Editing an antibody against a cyanovirin-N domain protein

The target was a cyanovirin-N domain-containing protein from Desulfovibrionaceae: MYKIILTTILTLLMSAHTGLCENLCDQIYNSDLYHLCSDEPELIKNGDLRNLGMGQCNLIENENIYYYCKGDNGQIIDRNWRALADGNCHLISGDQGLYYYCKKKINKKPR

The starting antibody Fv, with its heavy chain (HC) and light chain (LC) each numbered sequentially, was: VH: EVQLQESGPSLVKPSQTLSLTCSVTGDSVTSGLWNWIRKFPGNKLEYMGYIDDSGNAAYNPSLESRISITRDTSKNQYYLQLNSVTTEDTATYFCARFYEDPADEYWGQGTTLTVSS VL: QAVVTQESALTTSPGETVTLTCRSSTGAITEDHIVNWVQEKPDHLFTGLIGGKNNRVPGVPARFSGSLIGDKAALTITGAQTEDEAIYFCALLYKLRFVFGGGTKLTVL

Folding the sequences together gives this model.
């Protein structure tokens, strides 16, 4: 009885939490950012975004994406990538894919 | 203001390839989300796919084996190719621009395709 | 495998307020979802009404508004007019494509 109830509660909590996080990537219309958000870097066609998704920062040519990948937020000049790095998703404008990617990342915070 | 105009054949025989053109004015095909939608007899809409601002296409899985969406930025046009058509592909085909911020949504007038022997 | 569901038909009268709803099989529609509303008139005249996060497309009359009601998206026509007789579709962005509802035929009598 106790083991069955505890397992059921844990399953329900995991299902609810996972469902909320995954719905954010579904709102992205740019295919490369969708795949980045969905942790499918092998499907990304843009080289810099693919390297970001694979964690290969030294292969990234765009300076803002490079510094984002390295975690050197102070060197990021682009407003949207800086906002992403700082977790200030509401400051991202003109790039809905990056906005939803940002929202996904802040909802993935450790407990 | 964005305007879209579909062009192509009105009649295609089964097993042939349908090729449609969407001519765009008022903005570049490299800006926004450029879609193909069809409406069947009986008022059912089917989203077919799009080409995004990076030139990457994505398709409805039901069509993925026979659909291609491409663009020509120098002509400011994007295209639908649908292979191996059957009579079930008889529909009115629309090109459309969707964009989120600011909200806009523009549709072409549609072009009716009949697939018949 | 998303299915978007709408009322098949609604009837209203001139001057009345009518609300059309849009439900997703994938879960509740929230403020983070992208929902488009489009009007179809004869002959295949599609006019975008609401896009993005419930924003009216420029040039669309103010009587059209988008909102959330519970776990559904909603299109409200405040003070319906006879020219509003049309088929109304909602579309939800899902995994790199829009999924259309079956459409609501609105009759204004």
């Amino acid at each position: 009885m106790y083991k069955i109830i505890l397992t059921t509660i844990l399953t329900l909590l995991m299902s609810a939490h996972t469902g909320l996080c995954e719905n954010l990537c579904d709102q992205i219309y740019n295919s490369d950012l969708y795949h980045l958000c969905s942790d499918e870097p092998e499907l990304i066609k843009n080289g810099d975004l693919r390297n970001l998704g694979m964690g290969q920062c030294n292969l990234i040519e765009n300076e803002n994406i490079y510094y984002y990948c390295k975690g050197d937020n102070g060197q990021i000049i682009d407003r949207n990538w800086r906002a992403l790095a700082d977790g200030n998703c509401h400051l991202i404008s003109g790039d809905q894919g990056l906005y939803y990617y940002c929202k996904k990342k802040i909802n993935k915070k450790p407990r | 203001e964005v305007q879209l105009q579909e062009s192509g054949p009105s009649l295609v025989k089964p097993s042939q390839t349908l090729s449609l053109t969407c001519s765009v004015t008022g903005d570049s095909v490299t800006s926004g989300l450029w879609n193909w939608i069809r409406k069947f007899p009986g008022n059912k809409l089917e989203y077919m796919g799009y080409i995004d601002d990076s030139g990457n296409a994505a398709y409805n899985p039901s069509l993925e084996s026979r659909i291609s969406i491409t663009r020509d930025t120098s002509k400011n046009q994007y295209y639908l190719q649908l292979n191996s058509v059957t009579t079930e592909d008889t529909a009115t085909y629309f090109c459309a621009r969707f964009y989120e911020d600011p909200a806009d949504e523009y549709w072409g007038q549609g072009t009716t395709l009949t697939v018949s022997s | 495998q998303a299915v978007v569901t709408q009322e098949s038909a609604l009837t209203t009268s001139p001057g009345e307020t009518v609300t059309l709803t849009c439900r997703s099989s994938t879960g509740a529609i929230t403020e983070d979802h992208i929902v488009n509303w489009v009007q179809e008139k004869p002959d295949h005249l599609f006019t975008g009404l609401i896009g993005g996060k419930n924003n009216r497309v420029p040039g669309v009359p103010a009587r059209f508004s988008g909102s959330l009601i519970g776990d559904k998206a909603a299109l409200t026509i405040t003070g319906a007019q006879t020219e509003d007789e049309a088929i109304y579709f909602c579309a939800l962005l899902y995994k790199l494509r829009f999924v259309f509802g079956g459409g609501t035929k609105l009759t204004v009598l």

Every structure and outcome here was computed, and none was confirmed by experiment.

The first trial was LC Leu96→Ile, in CDR-L3: a worse binder by prediction. The leucine had rested against the target's Tyr29, Ser31 and Tyr34, whereas the isoleucine variant could not be placed reliably. Isoleucine is just as greasy but branches closer to the backbone, so shape probably mattered here.

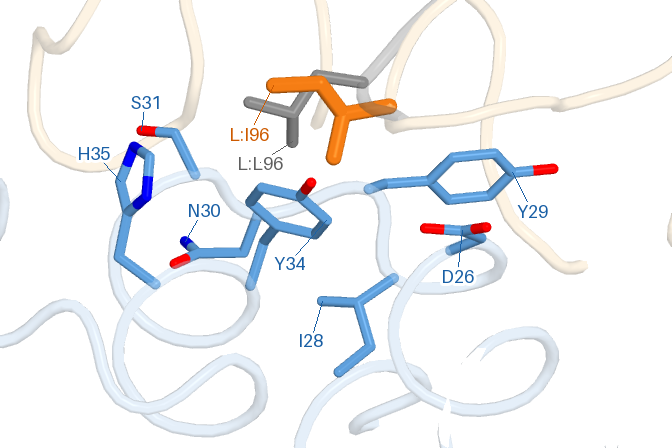
LC Leu96→Ile near target Tyr29, Ser31 and Tyr34, with the old side chain in gray, the new one in orange and target residues in blue. Each close-up shows one of several predicted models, with close polar atoms joined by dashes; the discussion ignores those that don't recur across predictions.

Following LC Asp32→Trp and LC Lys95→Asn, the antibody was expected to bind less tightly. In CDR-L1, Asp32 had touched target Leu24, hydrogen-bonded through its backbone to Tyr100 and formed a salt bridge with Lys103. In CDR-L3, Lys95 had lain against target Asp26 and Tyr34, bonding backbone to backbone with Asp26. The new pose was uncertain, and either swap could have been responsible.

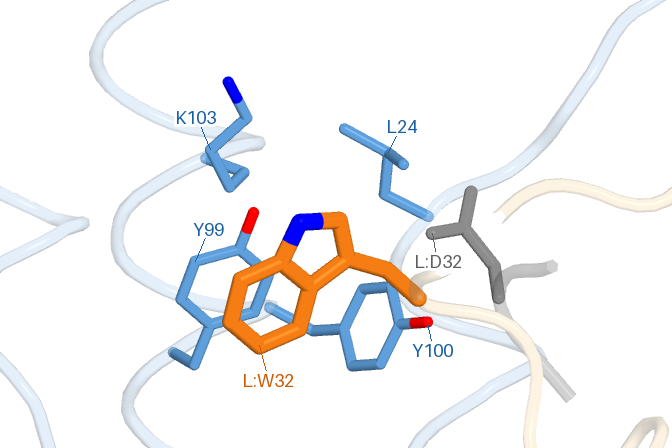
LC Asp32→Trp beside target Leu24, Tyr100 and Lys103.

As a variant of the parent sequence, HC Ser54→Glu with HC Asn56→Asp was a weaker predicted binder. These CDR-H2 residues had grazed target Asn30 and hydrogen-bonded to target Ser31, respectively. No dependable pose emerged, though adding negative charges near the target's Asp32 may have been unfavorable.

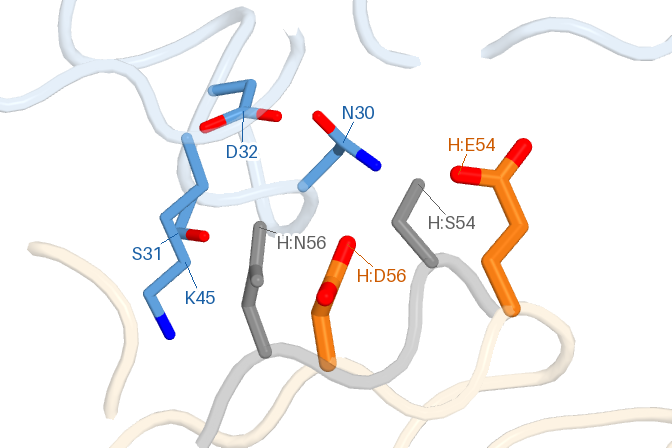
HC Ser54→Glu and Asn56→Asp with target Asn30, Ser31, Asp32 and Lys45.

As a result of HC Asp52→Glu and LC Lys95→Tyr, predicted affinity was lost. Asp52, in CDR-H2, had hydrogen-bonded to the backbone of target Ser31, while Lys95 had held on to target Asp26 and Tyr34. The variant's placement was unclear. Both pairs that replaced Lys95 had now fared worse, although neither isolated it.

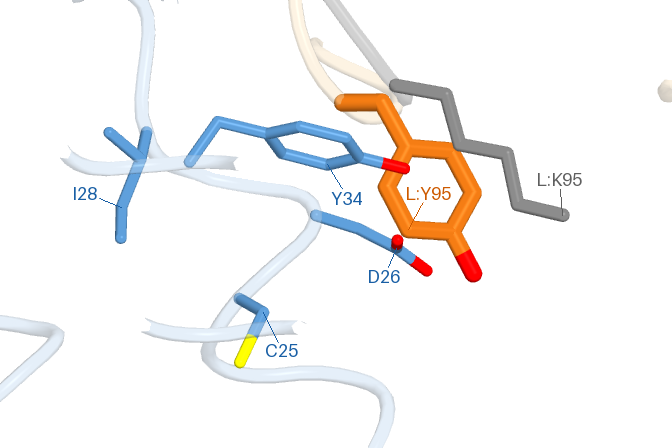
LC Lys95→Tyr, laid onto the parent's pose, near target Asp26 and Tyr34.

The LC Asp32→Val variant showed essentially unchanged binding in the prediction, so the parent sequence stayed. Valine gave up the salt bridge to target Lys103 but kept the backbone bond to Tyr100 and touched Leu20 as well as Leu24. LC His33 also reached target Asn23. The added contacts plausibly made up for the lost charge pair.

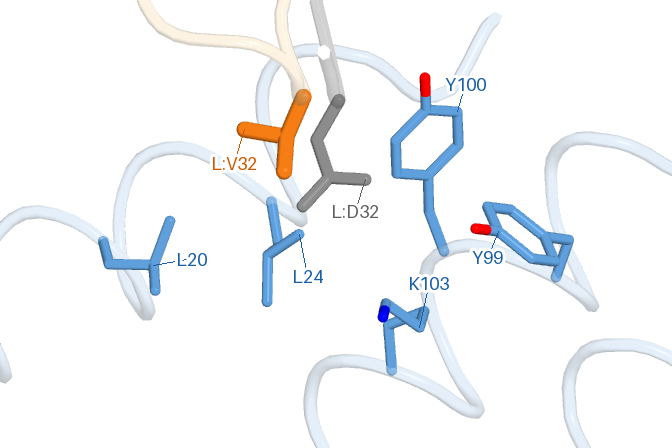
LC Asp32→Val among target Leu20, Leu24, Tyr100 and Lys103.

Next came LC Tyr94→Ala with LC Leu96→His: a worse binder, as modelled. Tyr94 had leaned on target Asp26, and Leu96 on Tyr29, Ser31 and Tyr34. The variant had no trustworthy pose, but trimming away a ring and putting a polar group between the target's tyrosines could each have weakened the grip of CDR-L3.

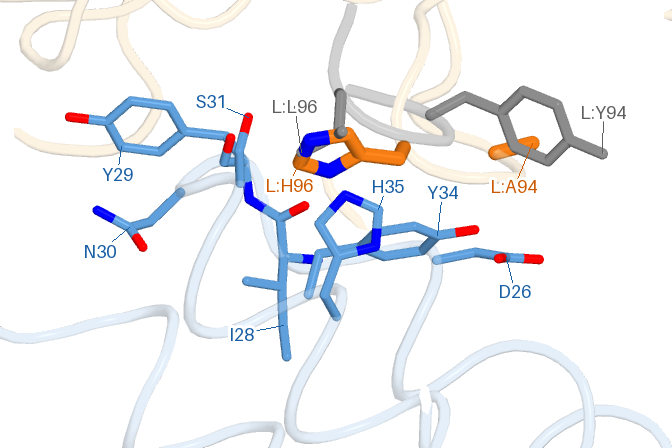
LC Tyr94→Ala and Leu96→His near target Asp26, Tyr29, Ser31 and Tyr34.

With HC Ser54→Gln alone, the antibody was predicted to hold the target less tightly. Serine had only brushed target Asn30, yet replacing it left the complex poorly defined. Glutamine is neutral, so length may have been the trouble, which would also fit the earlier glutamate.

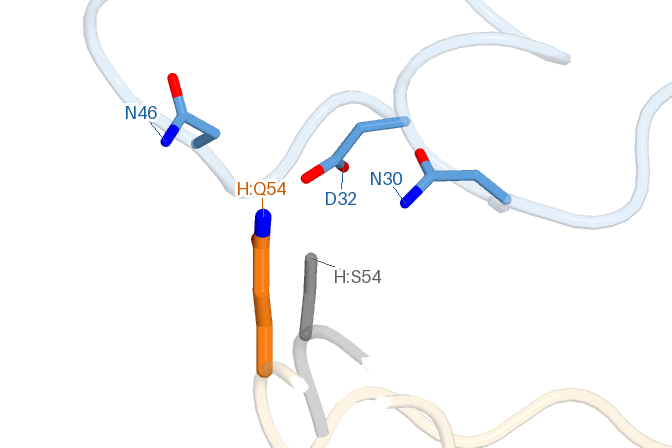
HC Ser54→Gln, laid onto the parent's pose, near target Asn30, Asp32 and Asn46.

The combination of LC Ile34→Phe and LC Lys53→Ile was computed to be about as effective as the parent sequence, and was not kept. In CDR-L1, Ile34 had contacted target Gln27 and Tyr100, with a backbone hydrogen bond to Gln27; phenylalanine met Tyr29 instead. In CDR-L2, isoleucine could not replace the lysine's hydrogen bond to target Tyr99. LC Asp32 settled against target Tyr100, and the gains and losses apparently balanced.

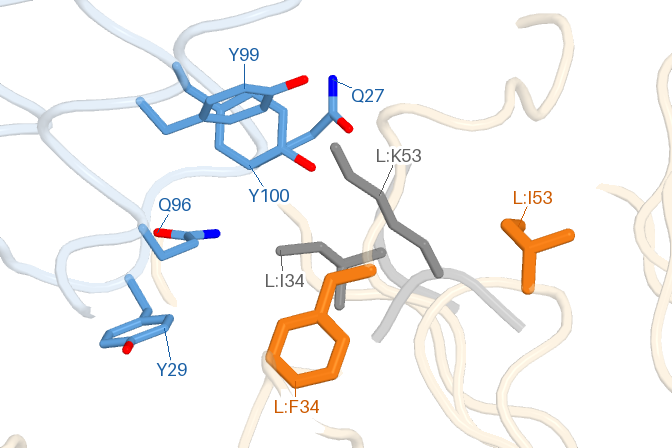
LC Ile34→Phe and Lys53→Ile with target Gln27, Tyr29, Tyr99 and Tyr100.

HC Asp52→Thr cost the antibody predicted affinity. Aspartate had bonded to the backbone of target Ser31, and the threonine variant could not be positioned with any certainty. A carboxylate is a good acceptor for a backbone NH, and threonine's short, neutral side chain was probably a poor substitute.

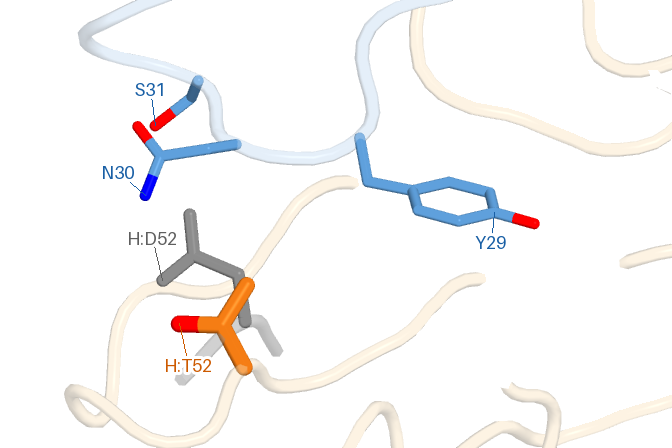
HC Asp52→Thr beside target Tyr29, Asn30 and Ser31.

The LC Tyr94→Arg variant showed better predicted binding and became the parent sequence. Tyrosine had simply lain against target Asp26. Arginine kept that contact and added a salt bridge, so the gain likely came from giving this acidic residue a positive partner.

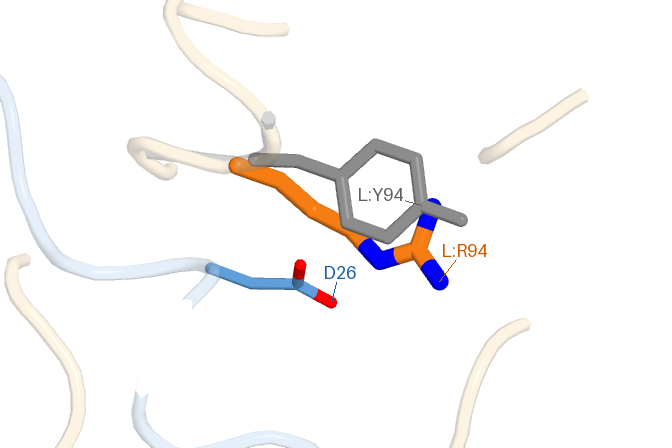
LC Tyr94→Arg next to target Asp26.

The next trial paired HC Asp53→Phe with HC Asn56→Gly: a poorer binder in the model. Phenylalanine still touched target Asn30 but could not hydrogen-bond to it as aspartate had. Glycine lost the asparagine's bond to target Ser31 and most of its contact with Lys45. Farther off, HC Glu100 left target Gln96, and LC Ile34 no longer pressed on Gln27. Stripping polar groups from CDR-H2 seemed to loosen the wider interface.

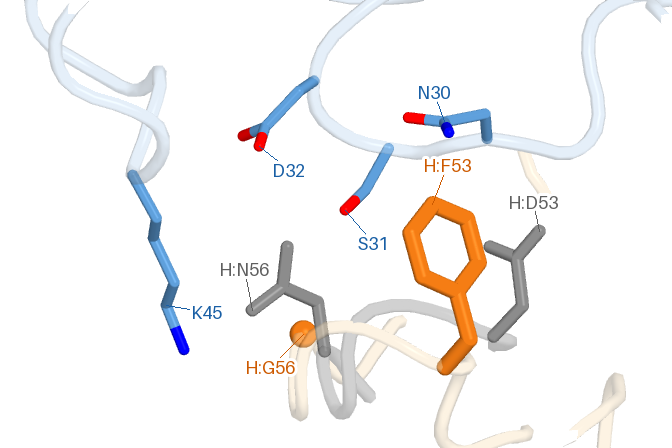
HC Asp53→Phe and Asn56→Gly near target Asn30, Ser31 and Lys45.

Following LC Asp32→Lys, the antibody was expected to bind far less tightly, and its pose became unreliable. The swap put a positive charge where aspartate had paired with target Lys103. Since neutral valine had been tolerated, repulsion was a likelier cause than the missing salt bridge alone.

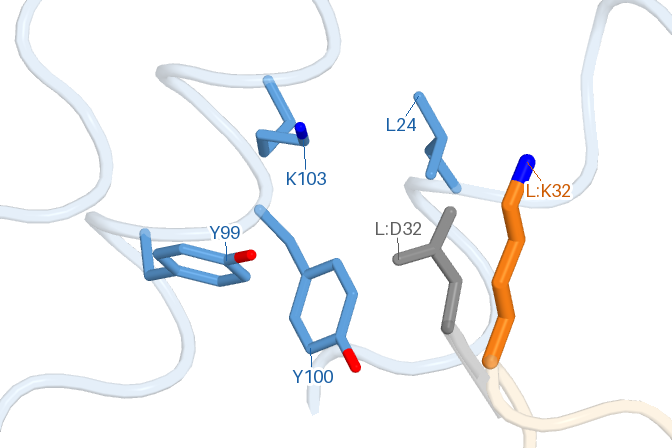
LC Asp32→Lys with target Leu24, Tyr100 and Lys103.

As a variant of the parent sequence, LC Arg97→Gln was a stronger predicted binder, and it was carried forward. Neither side chain at this CDR-L3 position made lasting contact with the target, so the contacts did not explain the gain.

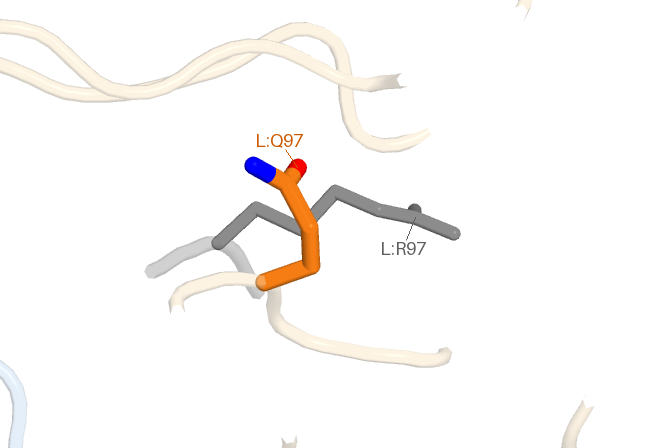
LC Arg97→Gln, with no target residue close enough to be drawn.

With HC Asp52→Glu and LC Leu93→Tyr, predicted affinity was gained, and both swaps entered the parent sequence. In CDR-L3, Leu93 had contacted target Gln27 and Tyr29, with a backbone bond to Gln27. Tyrosine spanned Gln27, Ile28 and Tyr29 and hydrogen-bonded to the Ile28 backbone instead. Glu52 only skimmed target residues Tyr29 to Ser31, giving up the aspartate's bonds to Ser31.

Elsewhere, LC Ile34 reached target Tyr29 and LC Lys53 bonded to Tyr100, while HC Asp53 lost its bond to Asn30, LC His33 left Gln27 and LC Leu96 left Tyr29. The contacts pointed toward the new ring as the helpful change, but neither swap was tested alone.

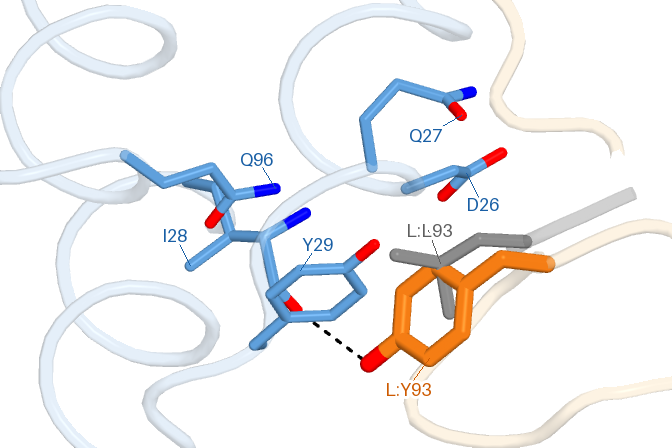
LC Leu93→Tyr against target Gln27, Ile28 and Tyr29.

The variant carrying HC Asn56→Trp and LC Tyr93→Asp showed much poorer predicted binding. Asn56 had been hydrogen-bonding to target Ser31 and Asp32, and Tyr93 had covered Gln27 to Tyr29. No clear pose remained. Bulk at a polar site and a small acid in place of a well-seated ring were both plausible causes.

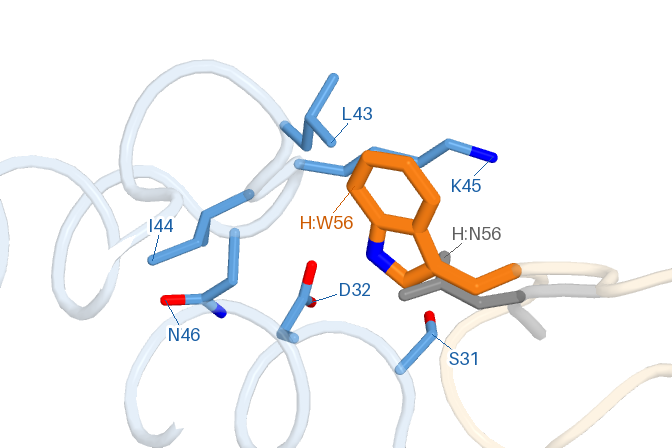
HC Asn56→Trp, laid onto the parent's pose, near target Ser31, Asp32 and Lys45.

Then came LC Lys53→Arg: no real change in predicted binding, and the lysine stayed. Arginine traded a hydrogen bond with target Tyr100 for one with Tyr99, and also lay against that residue. HC Glu100 regained target Gln96 and LC His33 regained Gln27. Like the earlier pair containing isoleucine, this suggested a tolerant position.

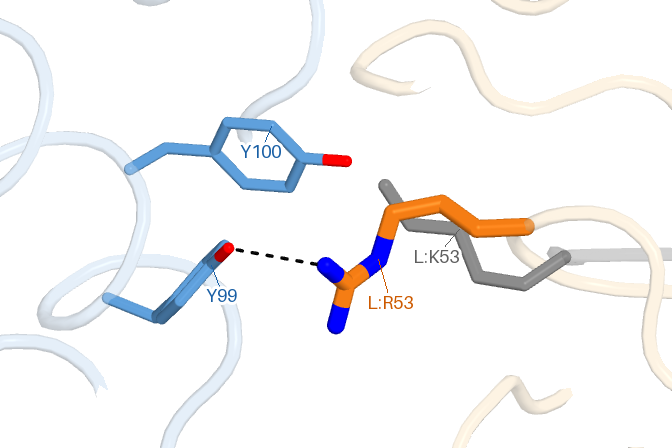
LC Lys53→Arg beside target Tyr99 and Tyr100.

Following LC Tyr93→Trp and LC Phe98→Tyr, the antibody was predicted to bind more tightly, and both swaps were kept. Tryptophan lay against target Gln27 and Tyr29 and preserved the hydrogen bond to the Ile28 backbone, which its ring NH is suited to donate. Position 98, also in CDR-L3, only grazed target Tyr29 before and after. HC Glu52 now touched target Asn30 and bonded to it and to the Ser31 backbone, while HC Asn56 let go of Ser31. The pair may have seated the whole antibody better, though neither swap could be credited separately.

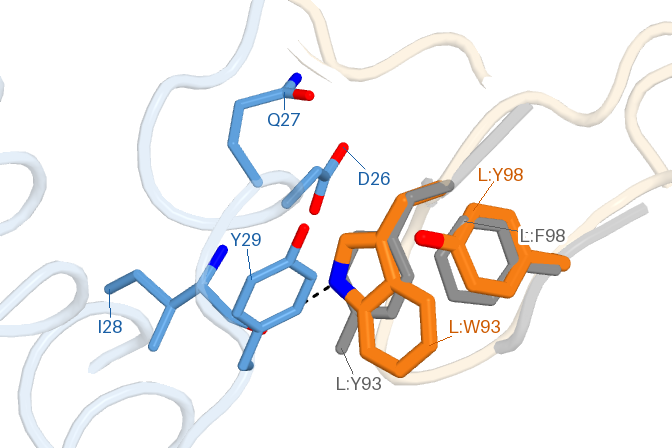
LC Tyr93→Trp and Phe98→Tyr with target Gln27, Ile28 and Tyr29.

Relative to the parent sequence, HC Asn56→Arg with LC Asp32→Glu was a weaker predicted binder. Arginine turned a hydrogen bond with target Asp32 into a salt bridge. Glutamate kept the aspartate's contacts with target Leu24, Tyr100 and Lys103 and escaped the nearby like charge of Glu22. However, HC Glu52 lost its bonds to target Ser31, and HC Glu100 lost contact with Tyr29. The longer side chains may have improved local charge pairing at the expense of the overall fit.

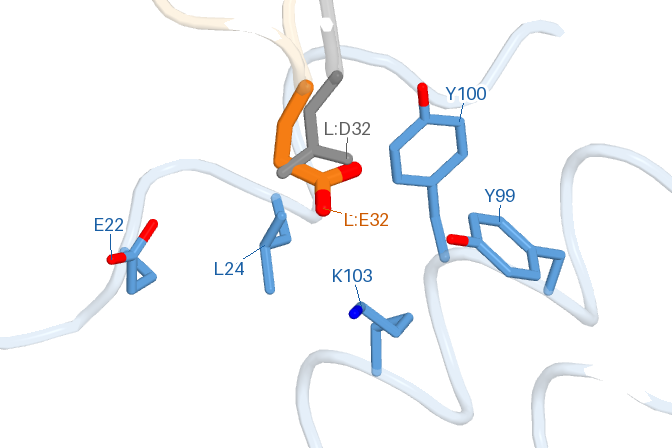
LC Asp32→Glu among target Glu22, Leu24, Tyr100 and Lys103.

The best design overall carried HC Asp52→Glu together with LC Leu93→Trp, Tyr94→Arg, Arg97→Gln and Phe98→Tyr. It had a confidently modelled interface and was predicted to bind far better than the starting antibody.

Its sequence was: VH: EVQLQESGPSLVKPSQTLSLTCSVTGDSVTSGLWNWIRKFPGNKLEYMGYIEDSGNAAYNPSLESRISITRDTSKNQYYLQLNSVTTEDTATYFCARFYEDPADEYWGQGTTLTVSS VL: QAVVTQESALTTSPGETVTLTCRSSTGAITEDHIVNWVQEKPDHLFTGLIGGKNNRVPGVPARFSGSLIGDKAALTITGAQTEDEAIYFCALWRKLQYVFGGGTKLTVL

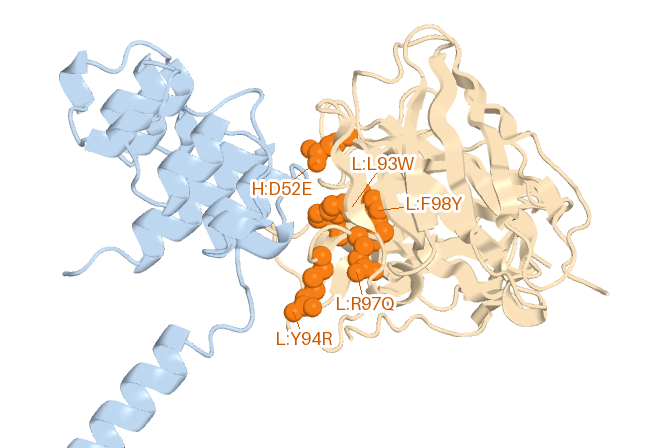
The final complex, with the target in pale blue, the antibody in pale orange and side chains that differ from the start as orange spheres.

The predictions favored a binder centered on the target's stretch from Asp26 to Tyr34, with CDR-L3 carrying much of the interface. They preferred arginine at LC 94, opposite target Asp26, and the best designs had a large aromatic hydrogen-bond donor at LC 93, against target Gln27 to Tyr29. LC Lys95 and Leu96, both resting on target Tyr34, were best left alone. Glutamine was preferred to arginine at LC 97, for reasons the contacts did not reveal.

Along target Asn30, Ser31 and Asp32, the models favored polar CDR-H2 residues: a carboxylate at HC 52, a small serine at HC 54 and asparagine at HC 56, although that asparagine was only ever replaced in pairs. Near target Leu24 and Lys103, LC 32 accepted either aspartate or valine, and LC 53 also appeared forgiving.

The changes to avoid, by these predictions, were a positive charge facing target Lys103, longer side chains at HC 54, threonine at HC 52 and even the modest change to isoleucine at LC 96. A new salt bridge was no guarantee of progress either, when neighboring hydrogen bonds were lost along with it.